# Designing a minibinder against a DUF2188 protein

The surface this binder covers is a helix and the loops and strands beside it, where threonine and leucine sit among charged side chains. It belongs to a DUF2188 domain-containing protein from unclassified Planctomycetota. Every structure here, and every gain, loss or tie, is a computed estimate rather than a measurement.

Target sequence: MAERATYHVVTGEGAGWNVTQENSGQVVGSHRTKTEAILQGRDLARTHEYCLLVVHDRQGGLEKQYTYGRHPRPSPASNSGE

Starting binder, 73 residues: SNNKSPMQIREDISNGFLDRALAAKSRGELRREIRRFKRETQRVIDSGKASEKDRKDILRLQRKVIAWVLKNQ

In silico complex, binder last:
Amino acid sequence: MAERATYHVVTGEGAGWNVTQENSGQVVGSHRTKTEAILQGRDLARTHEYCLLVVHDRQGGLEKQYTYGRHPRPSPASNSGE
Amino acid sequence: SNNKSPMQIREDISNGFLDRALAAKSRGELRREIRRFKRETQRVIDSGKASEKDRKDILRLQRKVIAWVLKNQ
Repeated sequence: MAERATYHVVTGEGAGWNVTQENSGQVVGSHRTKTEAILQGRDLARTHEYCLLVVHDRQGGLEKQYTYGRHPRPSPASNSGE
Repeated sequence: SNNKSPMQIREDISNGFLDRALAAKSRGELRREIRRFKRETQRVIDSGKASEKDRKDILRLQRKVIAWVLKNQ
């Protein structure tokens, strides 16, 4: 089973916003507005069985977090404690 | 949060709409949420606090969000 994917919506170059992939640090999209970055992030998150979309404020702090899908159940469930 | 700009208020409205629209259980419920989104957005424009550039962006982004929701039904 795939592990949890995580994408971040962060400030980009200039006044823009980037969507980045957490593990690689890769910028997967750049947008003029935070809303557009969030929409791409939602599109990306929906392709995964279990994914987080983490939205940051302009200062880099955590603003909001969305969870897509559900944690794949291990067998046994010993590591499901969040 | 006390001194939110028109663009920040619009962003909050948009995020709230996305959550409610994606949770909608019927076409009627979705249509009501779209009407709410349009009303709330219009209030931001009617406040007179948005620049002409921001007003145009507010309306463009509203259309984009609605289109995205309709595509993702």

Helices 1 and 3 of the binder face the target. Each trial alters the best design so far, the incumbent, and is judged against it.

## The contact faces of helices 1 and 3

Does Leu18Tyr make this a better binder? No, it is predicted to be a far worse one. Leu18, on helix 1, rests against the target's Leu39 and Arg42, whereas the tyrosine variant cannot be placed reliably on the target. A long ring with a polar tip may not fit the space that leucine fills.

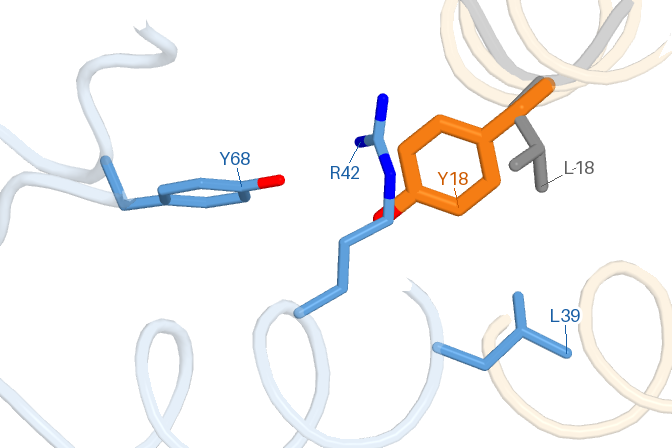
Leu18Tyr overlaid on the incumbent's pose, with the old side chain gray, the new one orange, and target Leu39, Arg42 and Tyr68 blue. Dashes in these pictures mark polar contacts in a single prediction; some don't hold up in repeat predictions, and the text doesn't count them.

What is the verdict on Lys64Ile? Neutral, by prediction. The binder's Lys64, on helix 3, lies along target Glu36 and forms a salt bridge with it, while isoleucine only grazes target Glu36 and Leu39. That bridge seems dispensable, perhaps because binder Arg60 also pairs with the same glutamate. A tie leaves the incumbent in place.

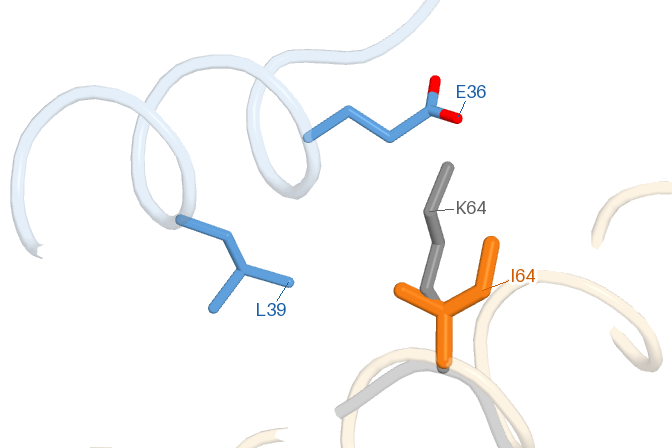
Lys64Ile beside target Glu36 and Leu39.

Are Glu11Thr, Leu18Ile and Asp19Gln together likely to strengthen binding? No, they are predicted to weaken it greatly. In the incumbent's helix 1, Glu11 pairs with target Lys34, Leu18 meets target Leu39 and Arg42, and Asp19 pairs with target Arg42 and Lys64. The variant finds no dependable binding position. Removing negative charge opposite these basic residues is a plausible cause, though isoleucine's different branching could matter too.

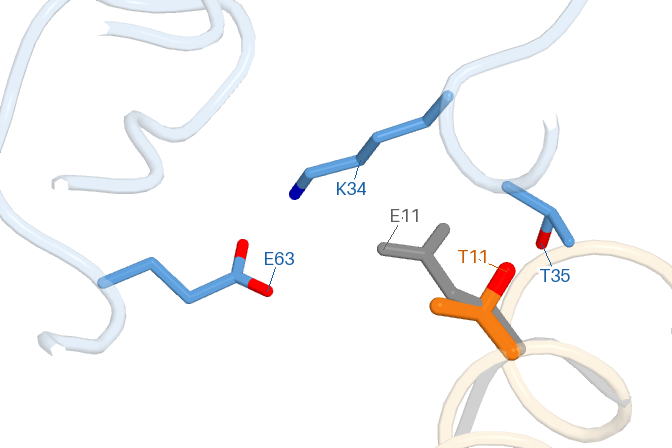
Glu11Thr overlaid on the incumbent's pose, near target Lys34, Thr35 and Glu63.

Does Arg60Gln improve the binder? No, the prediction is about the same, and the substitution is not kept. Arg60, on helix 3, gives up its salt bridge to target Glu36, and glutamine just brushes target Arg32. Helix 1 also rearranges its contacts: Ser14 and Asn15 replace Arg10 at target Thr35, and Glu11 trades its salt bridge with target Lys34 for a hydrogen bond to that residue's backbone. Gains and losses may roughly cancel.

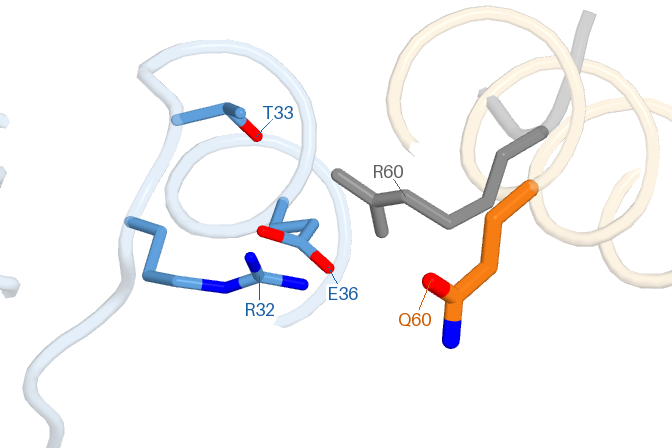
Arg60Gln with target Arg32, Thr33 and Glu36.

## Binder position 11 and the target helix

And the verdict on Glu11Leu, Lys53Arg and Arg60Gln? Strongly detrimental in the prediction, with no trustworthy complex. Binder Lys53 has no lasting target contact, and Arg60Gln alone is neutral, so suspicion falls on Glu11Leu, although it is not isolated. Leucine would relieve Glu11's repulsion from target Glu63, but it cannot pair with target Lys34.

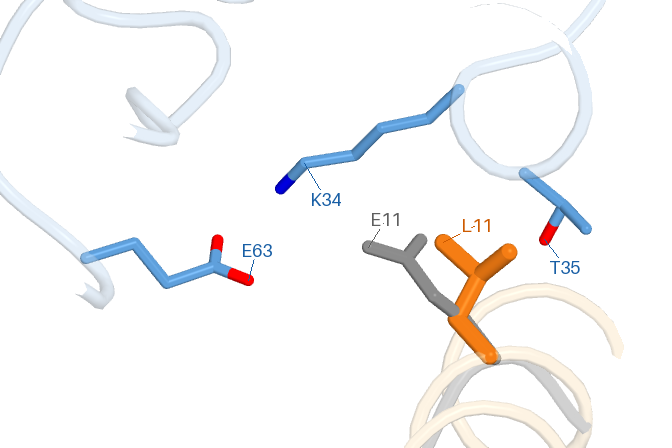
Glu11Leu superposed on the incumbent, with target Lys34, Thr35 and Glu63.

Is the combination of Glu11Leu, Leu18Ile and Leu61Asn likely to strengthen binding? No, much weaker binding is expected. Leu61, on helix 3, nestles against target Thr33, Thr35 and Glu36, where a polar amide could be costly to bury. But helix 1 changes too, and without a reliable complex we cannot divide the blame.

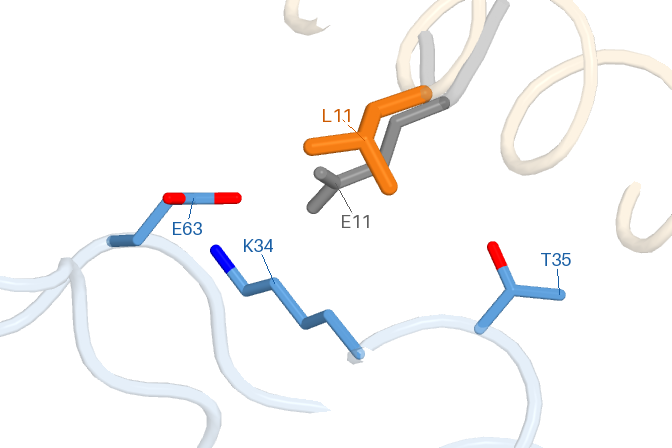
Glu11Leu in this variant, laid over the incumbent beside target Lys34, Thr35 and Glu63.

Do Glu11Phe, Arg60Ala and Val65Ala make a better binder? No, a far worse one by prediction, and its placement is uncertain. Phenylalanine and alanine cannot keep the salt bridges that Glu11 and Arg60 make to target Lys34 and Glu36, respectively. Shrinking Val65, which only skims target Thr35 and Leu39 from helix 3, may add to the cost.

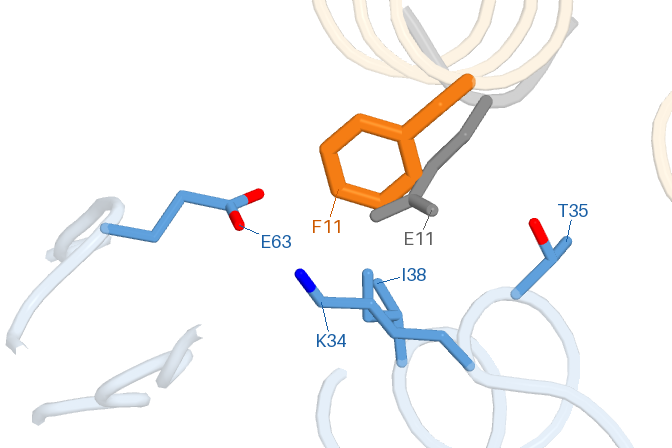
Glu11Phe overlaid on the incumbent's pose, near target Lys34, Thr35, Ile38 and Glu63.

## Along binder helix 3

What is the verdict on Asp46Glu, Asp57Glu and Trp68Tyr? Beneficial, by prediction, and all three pass into a new incumbent. Like the tryptophan before it, binder Tyr68 lies against target Leu39, Arg42 and Asp43 and hydrogen-bonds to Asp43, but it adds a hydrogen bond to Arg42. Binder Glu57, one carbon longer than the unengaged aspartate, reaches a salt bridge with target Arg32. Position 46, on helix 2, has no stable target contact in either form.

Helix 1 also rearranges as it does with Arg60Gln, bringing Ser14 and Asn15 to target Thr35. The added polar contacts on helix 3 plausibly explain the gain, but no single substitution can claim it.

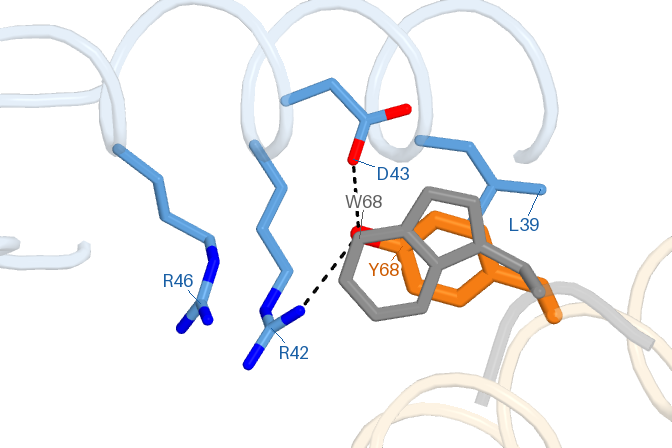
Trp68Tyr with target Leu39, Arg42, Asp43 and Arg46.

Are Glu11Met, Leu61Val and Lys64Glu likely to strengthen binding? No, they are predicted to weaken it sharply, and no convincing complex emerges. In the incumbent, Glu11 touches target Thr33 and hydrogen-bonds to the backbone of target Lys34, a job for which methionine is poorly equipped. Valine shortens the side chain facing target Thr33, Thr35 and Glu36, and binder Glu64 would set an acid against that same Glu36. Any of these could hurt.

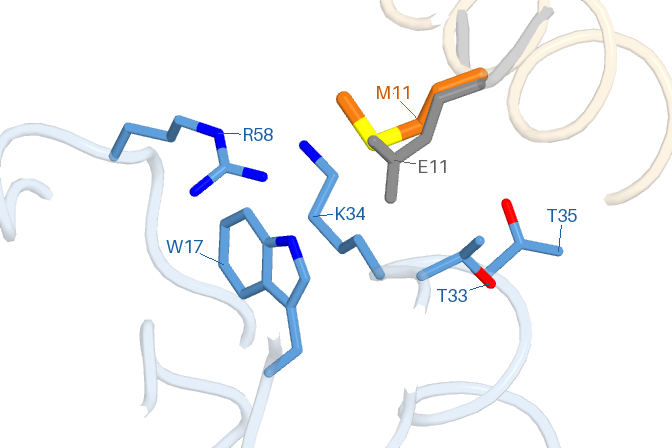
Glu11Met superposed on the incumbent, with target Trp17, Thr33, Lys34, Thr35 and Arg58.

Do Glu11Asn, Arg60His and Lys64Ile improve the binder? No, the predicted result is far worse. Asn11 loses the hydrogen bond to the target backbone and only grazes target Thr35, where binder Arg10 replaces Ser14 and Asn15. Meanwhile neither His60 nor Ile64 keeps a salt bridge to target Glu36. Either bridge can go alone in the starting design, but losing both may be too much, or the damage may lie with position 11.

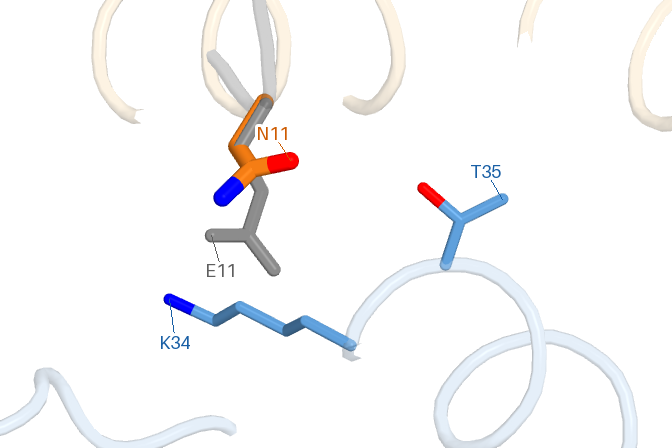
Glu11Asn near target Lys34 and Thr35, with the old binder laid onto the new pose.

And the verdict on Val65Thr alone? Strongly detrimental, as computed. Both side chains make only glancing contact with target Thr35 and Leu39. Helix 1 reverts to its starting contacts, but the opposite shift accompanies a tie in Arg60Gln, so the contacts do not readily explain so large a loss. Perhaps a hydroxyl is unwelcome where a methyl group used to sit.

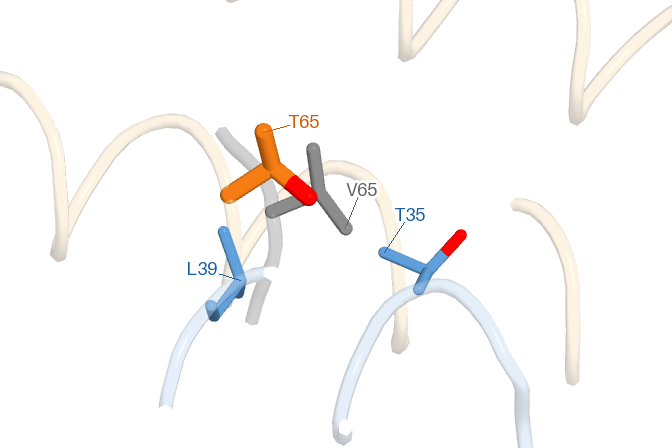
Val65Thr beside target Thr35 and Leu39.

## Target Thr35 and the charged rim

Is Ser14Met likely to strengthen binding? Yes, stronger binding is predicted, and this variant becomes the incumbent. Serine and methionine both sit against target Thr35 from helix 1, but the longer, flexible, nonpolar side chain may cover the threonine's methyl group better. Binder Glu11 also exchanges its hydrogen bond to the backbone of target Lys34 for a salt bridge with target Arg58, so some of the benefit may be indirect.

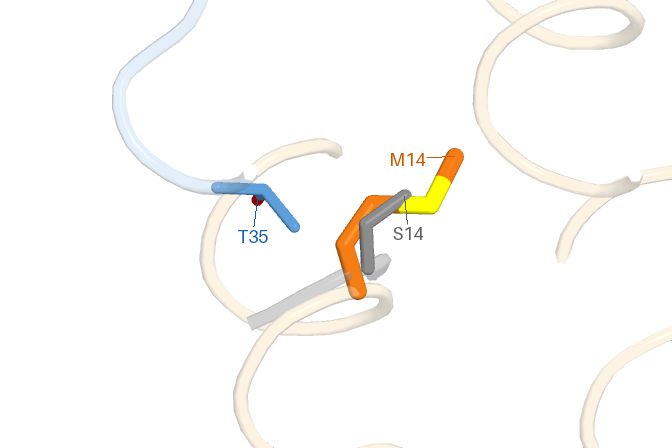
Ser14Met against target Thr35.

Do Glu11Arg, Asp19Glu and Arg60Tyr make a better binder? No, a much worse one is predicted, with no settled position on the target. Arg11 would put a positive charge where Glu11 pairs with target Arg58. Glu19 keeps its charge but may overshoot Asp19's contacts with target Lys64 and Tyr66, and Tyr60 cannot form the salt bridge to target Glu36. The charge reversal is a natural suspect, though an unproven one.

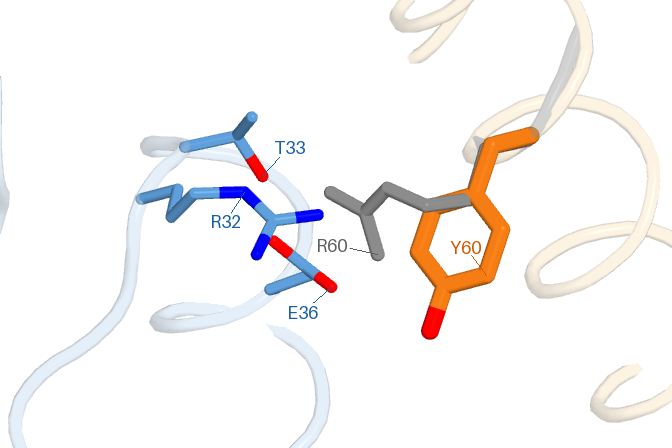
Arg60Tyr overlaid on the incumbent's pose, near target Arg32, Thr33 and Glu36.

What is the verdict on Leu18Pro, Glu57Arg and Lys64Tyr? Severely detrimental by prediction, with no credible complex to inspect. Proline probably disrupts helix 1 just where Leu18 meets target Leu39. On helix 3, Arg57 would repel target Arg32, which Glu57 attracts, and Tyr64 lacks the charge to pair with target Glu36.

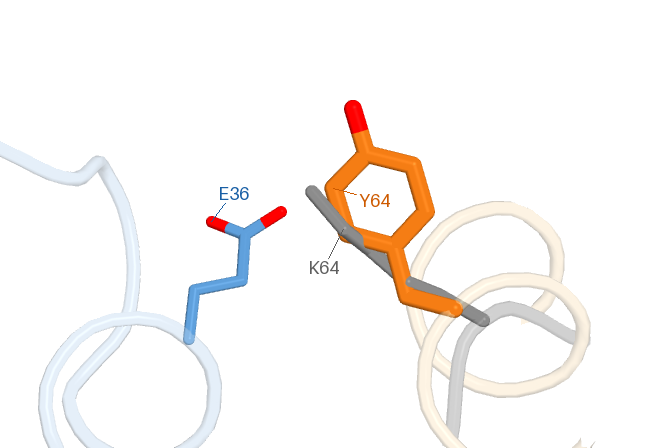
Lys64Tyr with target Glu36.

Are Met7Glu, Asp19Trp and Lys64Ala likely to strengthen binding? No, they are expected to weaken it greatly. Trp19 still leans on target Tyr66, but loses aspartate's hydrogen bond to it and the salt bridge to the target's Lys64. Binder Ala64 no longer reaches target Glu36, and Glu7, on helix 1, loses methionine's faint contact with target Arg58. Added bulk apparently does not repay the lost polar contacts.

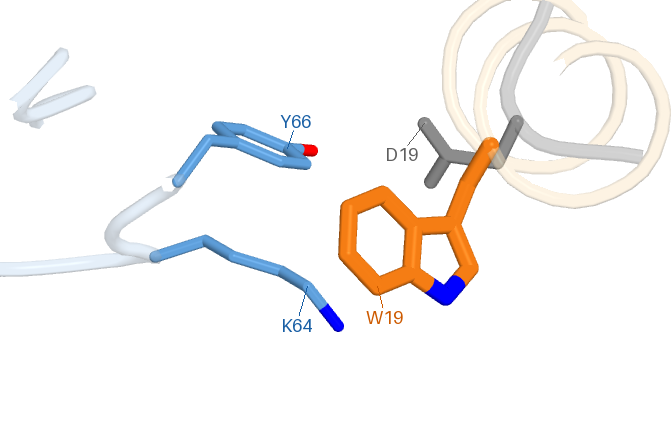
Asp19Trp beside target Lys64 and Tyr66.

Do Met7Glu, Met14Thr and Arg60Phe improve the binder? No, it is predicted to be far worse. Glu7 again finds no steady partner, Thr14 meets target Thr35 with a smaller side chain, and Phe60 merely brushes target Glu36 in place of a salt bridge. Binder Asn15 also loses its hydrogen bond to target Thr35, and Asp19 its close fit against target Tyr66, suggesting that helix 1 sits less snugly.

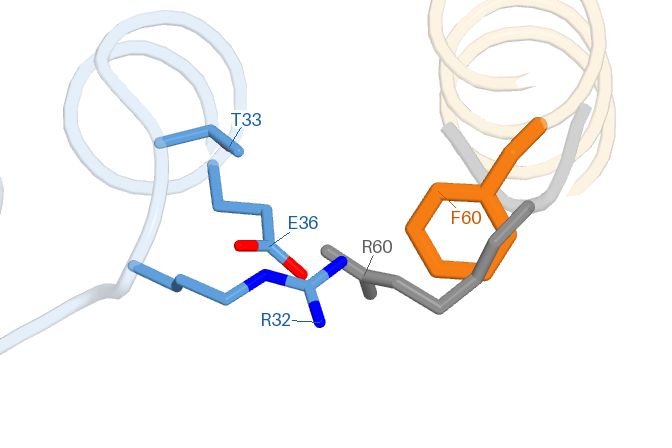
Arg60Phe with target Arg32, Thr33 and Glu36.

## The whole interface

The best design overall carries Ser14Met, Asp46Glu, Asp57Glu and Trp68Tyr. It is predicted to be far better than the start, and its interface is modelled with confidence.

Final sequence: SNNKSPMQIREDIMNGFLDRALAAKSRGELRREIRRFKRETQRVIESGKASEKDRKEILRLQRKVIAYVLKNQ

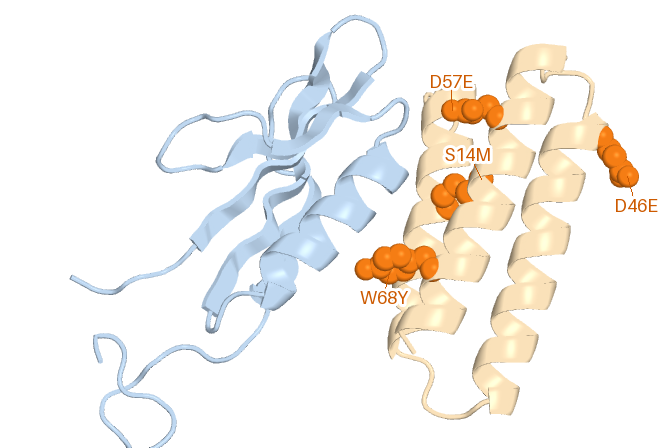
The final complex, with the target pale blue, the binder pale orange and the side chains that differ from the start as orange spheres.

So what does this target want from a binder? The predictions favor nonpolar side chains along its helix: binder Met14 on target Thr35, Leu18 on target Leu39, Leu22 against target Arg42, and Leu61 against target Thr33 and Glu36, with Val65 kept nonpolar. The evidence is most direct at binder positions 14, 18 and 65, each tested alone.

Around that center, they favor matching charges and hydrogen bonds, although the support comes mostly from combined substitutions. The binder's acids Glu11, Asp19 and Glu57 meet target Arg58, Lys64 and Arg32, respectively, while its basic Arg60 and Lys64 share target Glu36. Binder Asn15 hydrogen-bonds to target Thr35, and binder Tyr68 offers a ring to target Leu39 and hydrogen bonds to target Arg42 and Asp43.

The predictions disfavor tyrosine at binder position 18 and threonine at 65, along with combinations that replace Glu11, Leu18, Asp19 or Leu61, reverse a paired charge, or leave target Glu36 without a positive partner.